The target was a PEP-CTERM sorting domain-containing protein from the Telluria group.

Target sequence: MKNLKKTALASGLTLALLGGITPASQATVLTINFSLNGAFSGGVPSAPADPTAVFATAVFDDGGGTGSVTLTMSVLSNLLVGAYVNDWYFNLDPSITNQVNAPTFTHDASTTAASSITVFKNPNGFPNCCKADGTGGDYDINFEFPTANPGQLARNATSKYTLTGAGLTANSFNYLSVPQNADGGSYISAIHVQGYNDSVWIAGNGSTGGGGGGGGGGGSGGEVPEPGSLLLVGLGLLSLGLGRKLRLGSKTE

Starting minibinder: MDRRVEERMREFLRAIRRLDRRAYRRARRAMREAQRRGYNPRYVLVYVIRTVLYYARYYGGDPELRARLIARAREYNDALLRSR

Predicted complex (target, then binder):
């Protein structure tokens, strides 16, 4: 067999593969970053000294599909020695049709385990569990972590779960908490940090972008996505808005 | 700032009304309730969006209409997430 025709065959196979495979389903990765600037109740620990430094992350990755989402909760090395996260709060899209049956949570046994996981049904659109202290609002999901050694979610610890349920995507968790009162806050996630002479509730700051199953390979795990990722999300939302405006004249569909 | 959120609220309510009048009445009731509690406009919109999403959970009619209710509420939720 002549080797000179391998290039033509490879080109043809590449075109056939691209034609047979839809453009790779873009995984949605929701990254929620926590820094001491996000504190809304309590006293912050003495480290990180820089209040803008990210010290904890939650990453939801749907791998470009629906029904299965990986959640990775990480505490970085810059959190005060002895401090730990004892509660991690999230929200869930109220419209998911299988909310009567909370998502199934499958622990990655190589990572720190929550001591309990609570999911509330939203009886009136307003959950009544998982109240963050002070003005932090009501949430739909609580991961409780051990407060005693061993097993704390402390510096350098990670807790990983696969969340399974019909229609779940990373964006299913990108919802704001319900404020407890008129002065309250509304956040997509909150954590409670303990283990020093005080404790603090801290709200997370979320962003979305592409990244799929390879998301951790490009940099330090658990770090904030680059500003380019926020720009990409913004461009995606603008594209949806432009498409909507272009459809205004034919919205009888 | 508050003016922009109130404008988004009116746009959202109009969009929901075009889709389903019962969803619209639920959304308006939620808006008035949150306003009576003294919530600022941003929190009022959070309340209203979650109400429409909850209504859609139990919507037993046309699945395409349910999907449109959800998509519209998600769009306005995403807009809130972009703004402070």
């Amino acid at each position: 067999m002549k080797n000179l025709k391998k290039t033509a065959l490879a080109s043809g196979l590449t075109l056939a593969l691209l034609g047979g495979i839809t453009p790779a389903s873009q995984a949605t990765v929701l990254t929620i970053n926590f820094s001491l600037n996000g504190a809304f109740s309590g006293g912050v620990p003495s480290a990180p000294a820089d209040p803008t430094a990210v010290f904890a992350t939650a990453v939801f990755d749907d791998g470009g599909g629906t029904g299965s989402v990986t959640l990775t909760m990480s505490v970085l090395s810059n959190l005060l020695v002895g401090a730990y996260v004892n509660d991690w709060y999230f929200n869930l899209d109220p419209s998911i049709t299988n909310q009567v049956n909370a998502p199934t949570f499958t622990h990655d046994a190589s990572t720190t385990a929550a001591s309990s996981i609570t999911v509330f049904k939203n009886p009136n659109g307003f959950p009544n569990c998982c109240k963050a202290d002070g003005t932090g609002g009501d949430y739909d999901i609580n991961f409780e972590f051990p407060t005693a050694n061993p097993g704390q979610l402390a510096r350098n610890a990670t807790s990983k779960y696969t969340l399974t349920g019909a229609g779940l995507t990373a964006n299913s968790f990108n919802y704001l908490s319900v404020p407890q009162n008129a002065d309250g806050g509304s956040y997509i996630s909150a954590i409670h940090v303990q283990g020093y002479n005080d404790s603090v509730w801290i709200a997370g700051n979320g962003s979305t972008g592409g990244g799929g199953g390879g998301g951790g390979g490009g940099g330090s795990g658990g770090e904030v996505p680059e500003p380019g990722s926020l720009l990409l999300v913004g461009l995606g939302l603008l594209s949806l808005g432009l498409g909507r405006k272009l459809r205004l004249g034919s919205k009888t569909e | 700032m508050d003016r922009r959120v109130e404008e988004r609220m009116r746009e959202f309510l109009r969009a929901i009304r075009r889709l389903d009048r019962r969803a619209y009445r639920r959304a308006r009731r939620a808006m008035r309730e949150a306003q009576r509690r003294g919530y600022n406009p941003r929190y009022v919109l959070v309340y209203v969006i979650r109400t429409v999403l909850y209504y859609a959970r139990y919507y037993g009619g046309d699945p395409e209409l349910r999907a449109r209710l959800i998509a519209r509420a998600r769009e306005y939720n995403d807009a809130l997430l972009r703004s402070r």

All structures and binding outcomes here were computed, with no affinity measurements behind them.

The first mutant combined the binder swaps p.Leu53Trp, p.Tyr54Gln, p.Arg57Thr and p.Arg82Gly. Leu53 had rested on target Pro94, Ser95 and Tyr175, Tyr54 on target Pro123 to Gly125, and Arg57 on target Ser95 and Gln99; Arg82 had no stable contact. Predicted binding was greatly reduced against the starting design, the initial reference. No reliable pose emerged, perhaps because tryptophan crowded the leucine's site.

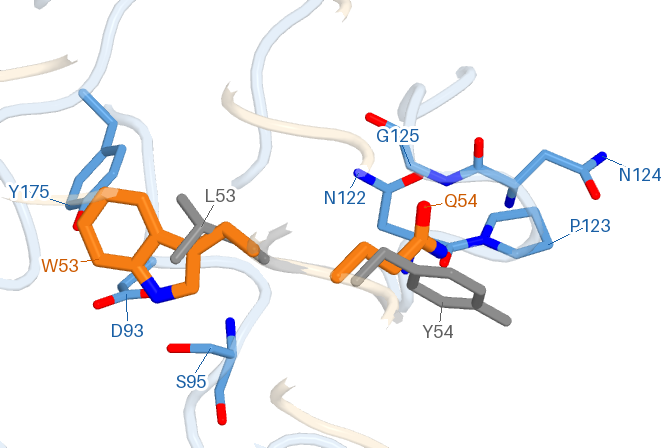
Binder p.Tyr54Gln and p.Leu53Trp near target Ser95, Pro123 and Tyr175, with old side chains gray, new ones orange and target residues blue. In every panel, a dashed line is a polar contact in that particular model; the text counts only contacts that most of the models share.

Next came p.Tyr54Ile and p.Arg72Ala. Tyr54 had hydrogen-bonded to the target's Pro123 backbone, while Arg72 lacked a steady partner. Predicted binding was essentially unchanged, so the reference stayed. In a shifted pose, Ile54 touched target Asn124 and Gly125 without that bond, suggesting the tyrosine was dispensable.

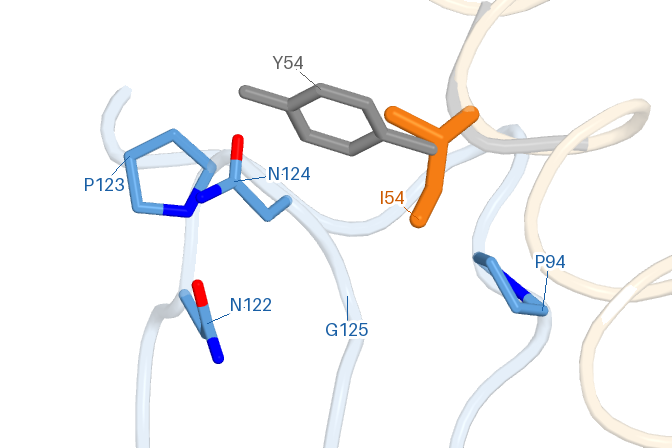
Binder p.Tyr54Ile beside target Pro123, Asn124 and Gly125.

Another mutant carried p.Tyr47Val, p.Arg57Thr, p.Asn77Thr and p.Leu80Glu. Tyr47 had packed against target Phe126, Arg57 against target Ser95 and Gln99, and Leu80 against target Leu176; Asn77 had bonded to the target's Asn174 backbone. It came out far behind in the prediction, with no convincing placement. Losing that bond or putting a charge beside a leucine could each have hurt.

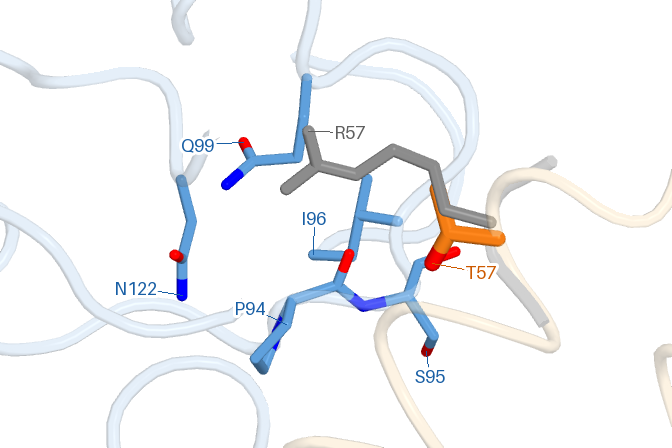
Binder p.Arg57Thr near target Ser95 and Gln99.

The swaps p.Arg26Leu, p.Tyr39Trp, p.Tyr43Ser and p.Asp78Gln followed. Tyr39 and Tyr43 had lined the target's Pro179 to Ser186 loop, bonding to the backbones of Pro179 and Gly184 respectively; the other two had no lasting contacts. Predicted binding improved, making this the reference. Trp39 lay against target Val178 and Pro179, Ser43 hydrogen-bonded to target Ser186, and Gln78 grazed target Asn171 and Asn174. As the pose moved, binder Arg74 traded target Asn171 for a salt bridge to Asp93 and a hydrogen bond to Ser95. A broad ring on nonpolar residues, with a small polar neighbor, may have fitted better, though no swap was isolated.

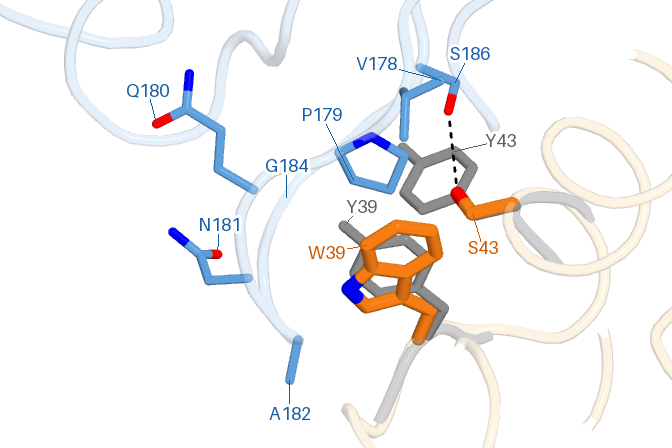
Binder p.Tyr39Trp and p.Tyr43Ser by target Val178, Pro179 and Ser186.

Onto that went p.Arg42Glu, p.Ser43Arg and p.Arg57Gln. Arg42 had formed a salt bridge with target Glu226, Ser43 had bonded to target Ser186, and Arg57 had touched target Ser95 and Thr97. The prediction put this mutant well behind. Gln57 bonded to target Asn98 and the Pro94 backbone, but Glu42 had no partner and Arg43 only skimmed target Gly184 to Ser186. Losing the serine's bond and the salt bridge plausibly outweighed the gains.

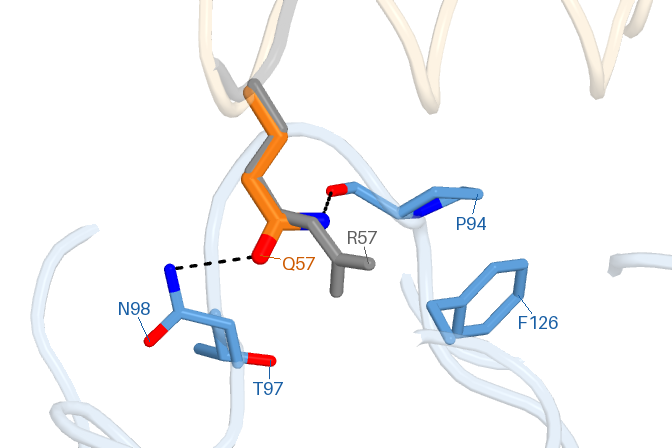
Binder p.Arg57Gln near target Pro94, Thr97 and Asn98.

The reference then received p.Arg57Glu, p.Arg82Val and p.Arg84Ile. Arg57 had leaned on target Ser95 and Thr97, Arg84 had paired with target Glu226, and Arg82 had been free. Predicted binding fell sharply. Glu57 bonded to the target's Asn98 backbone, but Ile84 found no partner, and binder Trp39, Arg50 and Leu53 each lost some packing, which may explain the drop.

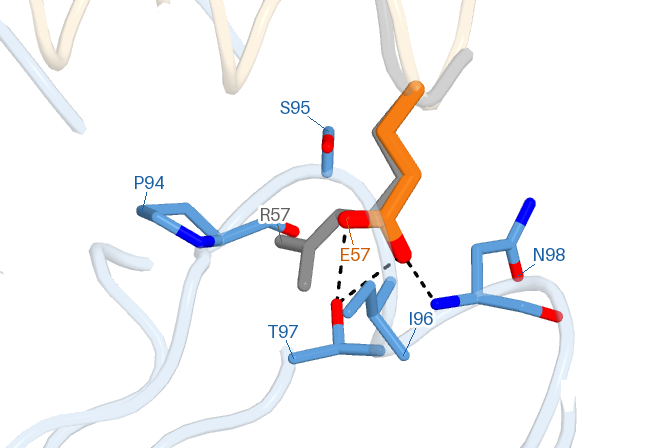
Binder p.Arg57Glu near target Ser95, Thr97 and Asn98.

A further mutant brought p.Arg37Lys, p.Asn40Ser and p.Tyr54Ser. Arg37 and Asn40 had brushed target Ala182 and Gly184 respectively, and Tyr54 had covered target Pro123 and Asn124. It came out ahead in the prediction and became the reference. Lys37 still grazed Ala182, Ser40 had no steady contact, and Ser54 sat against target Gly125. Less bulk may have let the helix settle differently against this loop, but the contacts gave no clear explanation.

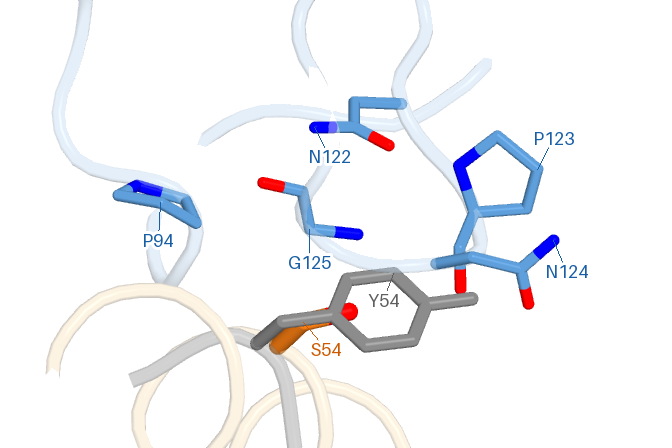
Binder p.Tyr54Ser beside target Pro123, Asn124 and Gly125.

Then p.Ser54Ala, p.Arg57Glu, p.Tyr58Leu and p.Ala79Val were combined. Ser54 had touched target Gly125, Arg57 target Ser95 and Ile96, and Tyr58 target Pro123; Ala79 had no regular partner. Predicted binding was much reduced. Ala54 hardly reached the target, Leu58 kept Pro123, and Glu57 bonded to target Asn98. Glutamate at 57 had again accompanied a loss, possibly because the target's nearby Asp93 disfavors added negative charge.

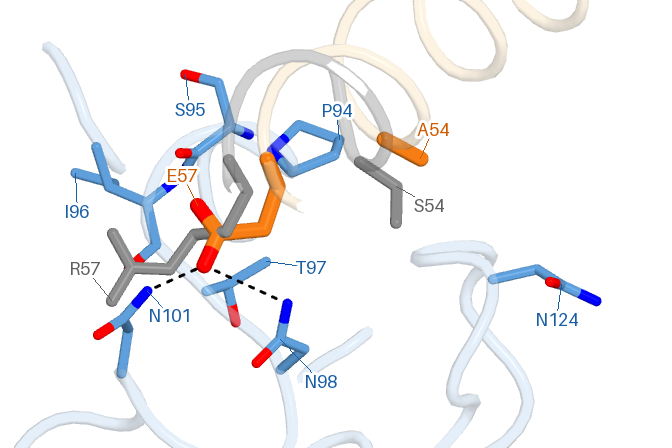
Binder p.Arg57Glu and p.Ser54Ala near target Ser95, Asn98 and Asn124.

The next set was p.Ser43Leu, p.Arg50Tyr, p.Leu80Tyr and p.Leu81Glu. Ser43 had bonded to target Ser186, and Arg50 to target Asp140 and the Leu176 backbone. Leu81 had packed against target Asn174 and Leu176, which Leu80 only grazed. This mutant landed far behind in the prediction, without a dependable pose. Removing polar anchors while charging a nonpolar contact offered several possible causes.

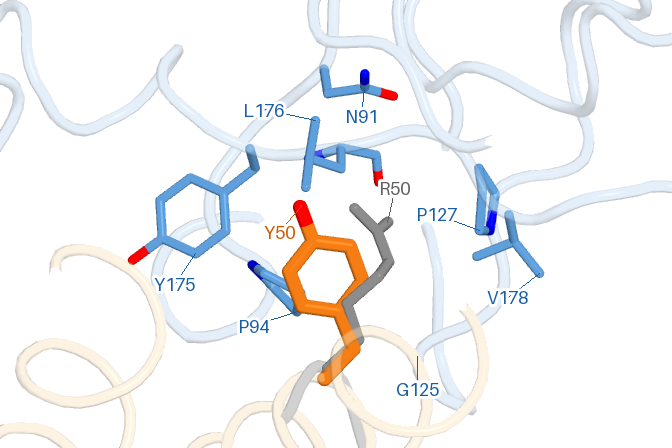
Binder p.Arg50Tyr among target Pro94, Pro127 and Leu176.

In another mutant, p.Val46Ile, p.Tyr47Glu, p.Glu75Pro and p.Ala79Arg appeared together. Val46 had met target Leu176 and Tyr47 target Phe126; the others had no consistent contact. Predicted binding dropped steeply, and no trustworthy pose was found. Glutamate is a poor partner for a phenyl ring, and proline may have disrupted the binder's fourth helix.

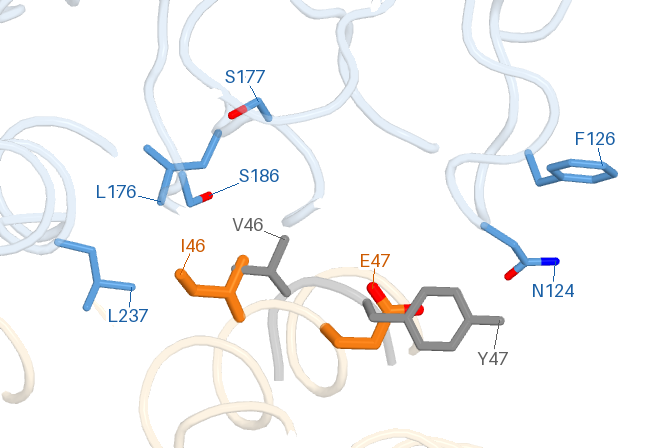
Binder p.Val46Ile and p.Tyr47Glu near target Phe126 and Leu176.

After that came p.Lys37Glu, p.Leu53Met and p.Arg82Asp. Lys37 had brushed target Ala182, Leu53 had nestled against target Pro94, Ser95 and Tyr175, and Arg82 had been unengaged. The result was a large reduction in predicted binding. Met53 kept the same partners, Glu37 reached target Pro227 and Leu230, and binder Arg50 lost target Pro127. These modest changes explained little, although the two charge reversals might have mattered.

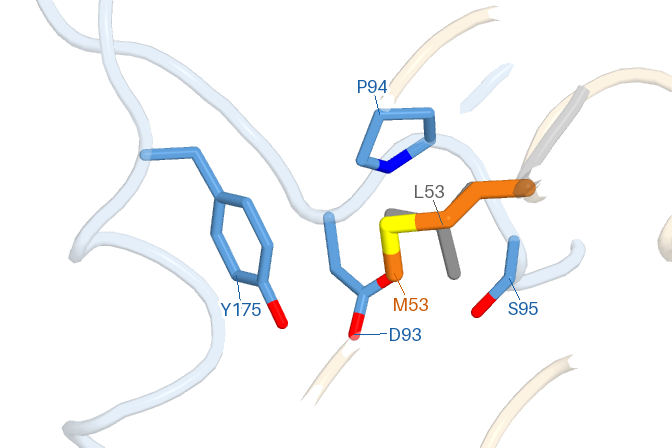
Binder p.Leu53Met against target Pro94, Ser95 and Tyr175.

The pair p.Tyr47Ala and p.Ser54Thr altered residues that had touched target Phe126 and Gly125 respectively. The mutant came out level in the prediction and was not kept. Ala47 scarcely reached Phe126, but Thr54 bonded to the target's Asn124 backbone, and binder Trp39 and Ser40 gained bonds to target Asn181 and Asp183 respectively. Those gains may have offset the missing ring.

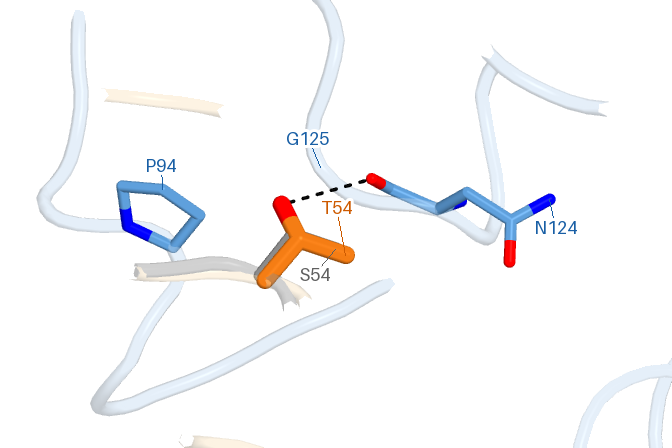
Binder p.Ser54Thr beside target Asn124 and Gly125.

Next were p.Arg50Lys, p.Arg57Gly and p.Tyr58Phe. Arg50 had engaged target Pro94, Pro127, Asp140 and Leu176, Arg57 target Ser95 and Ile96, and Tyr58 target Pro123. Predicted binding barely changed, and the reference stood. Lys50 kept Pro94 and the Leu176 backbone bond but lost Pro127 and the Asp140 salt bridge. Gly57 grazed Ser95, and Phe58 retained Pro123. The salt bridge thus seemed nonessential, at least in this combination.

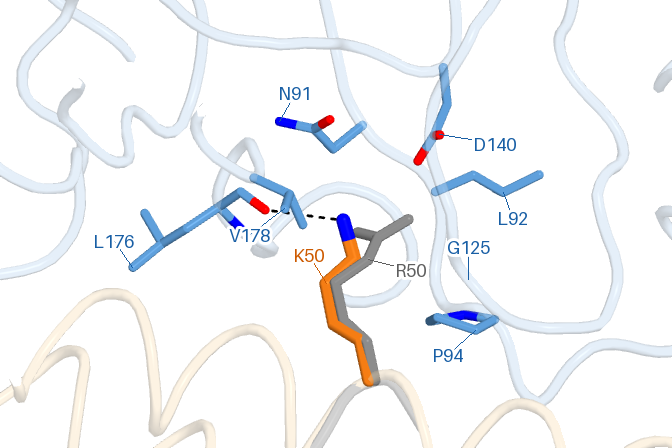
Binder p.Arg50Lys near target Pro94, Asp140 and Leu176.

Another combination was p.Lys37Ala, p.Trp39Glu, p.Tyr58Phe and p.Asn77Asp. Lys37 had skimmed target Ala182, Trp39 had covered target Val178 and Pro179, Tyr58 had met target Pro123, and Asn77 had bonded to the target's Asn174 backbone. It trailed badly in the prediction, with no credible pose. Since Phe58 had been tolerated before, the new acids at 39 and 77 were likelier causes.

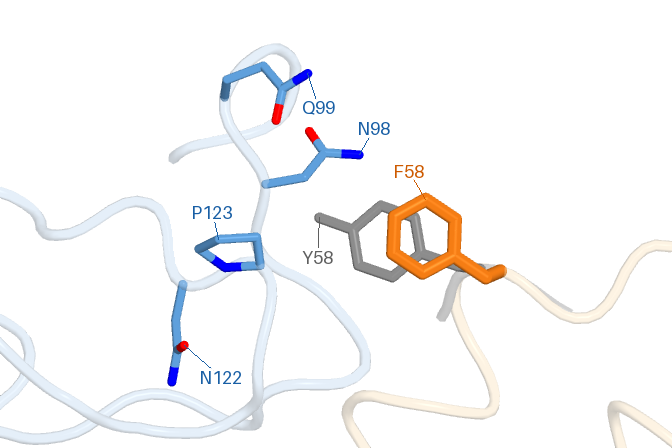
Binder p.Tyr58Phe near target Asn98 and Pro123.

The swaps p.Arg50Leu, p.Leu53Arg, p.Arg82Glu and p.Arg84Met came next. Arg50 and Leu53 had both rested on target Pro94, with Arg50 also bonding to target Asp140 and Leu176. Arg84 had grazed target Gly215, and Arg82 had no steady partner. Predicted binding was heavily reduced, and the pose was uncertain. Leucine could not supply the polar bonds at 50, while arginine probably suited the largely nonpolar site at 53 poorly.

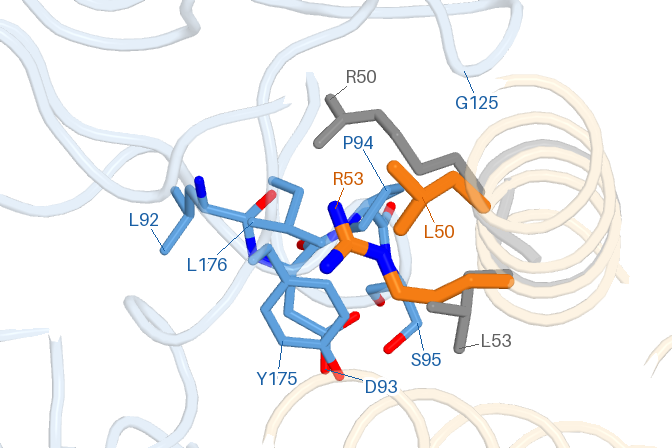
Binder p.Arg50Leu and p.Leu53Arg near target Pro94, Tyr175 and Leu176.

Then p.Arg42Leu was paired with p.Arg57Gly. Arg42 had just reached target Leu176, and Arg57 had lain against target Ser95 and Ile96. This mutant came out ahead in the prediction and replaced the reference. Leu42 had no steady contact, and Gly57 only brushed target Ser95 and Asn98. Removing long side chains may have allowed better seating: in the shifted pose, binder Ser54 bonded to the backbones of target Pro123 and Gly125. Neither swap was tested alone.

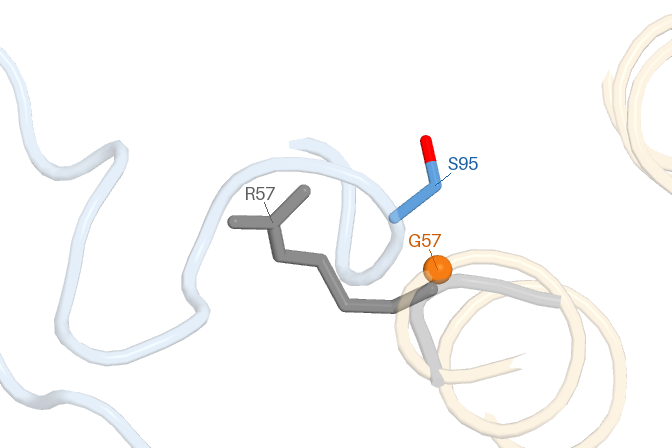
Binder p.Arg57Gly beside target Ser95.

That mutant was the best overall, far ahead of the start in the prediction and with a confidently modelled interface. It carried p.Arg26Leu, p.Arg37Lys, p.Tyr39Trp, p.Asn40Ser, p.Arg42Leu, p.Tyr43Ser, p.Tyr54Ser, p.Arg57Gly and p.Asp78Gln.

Final minibinder: MDRRVEERMREFLRAIRRLDRRAYRLARRAMREAQRKGWSPLSVLVYVIRTVLSYAGYYGGDPELRARLIARAREYNQALLRSR

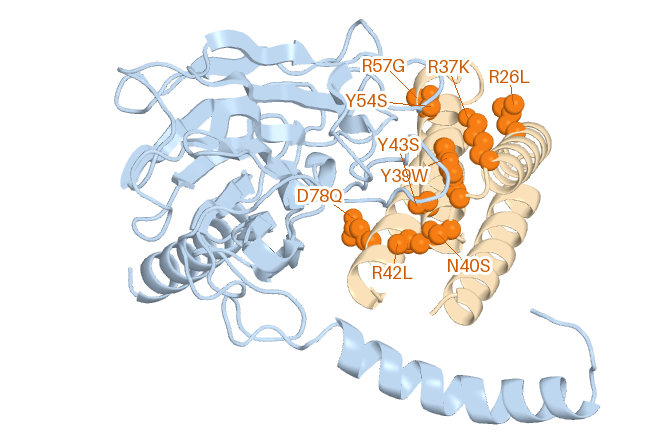
The final complex, with the target pale blue, the binder pale orange and side chains differing from the start as orange spheres.

The predictions favored nonpolar side chains over the target's exposed hydrophobic residues: binder Trp39 on Phe126, Val178 and Pro179, Val46 and Leu81 on Leu176, and Leu53 on Pro94 and Tyr175. Binder Tyr47 and Tyr58 added rings against target Phe126 and Pro123, though alanine and phenylalanine respectively were tolerated in combination.

For polar anchors, they favored a long basic residue at binder position 50 reaching the target's Leu176 backbone, Arg74 facing target Asp93, and Asn77 at the target's Asn174 backbone. Small residues suited the loop contacts, with serine at binder positions 43 and 54 and glycine at 57. They argued against bulkier replacements for Ser43 or Leu53, uncharged residues at 50, and acids at binder positions 39, 47, 57, 77, 80 and 81, although each of these warnings rested on mutants with several swaps.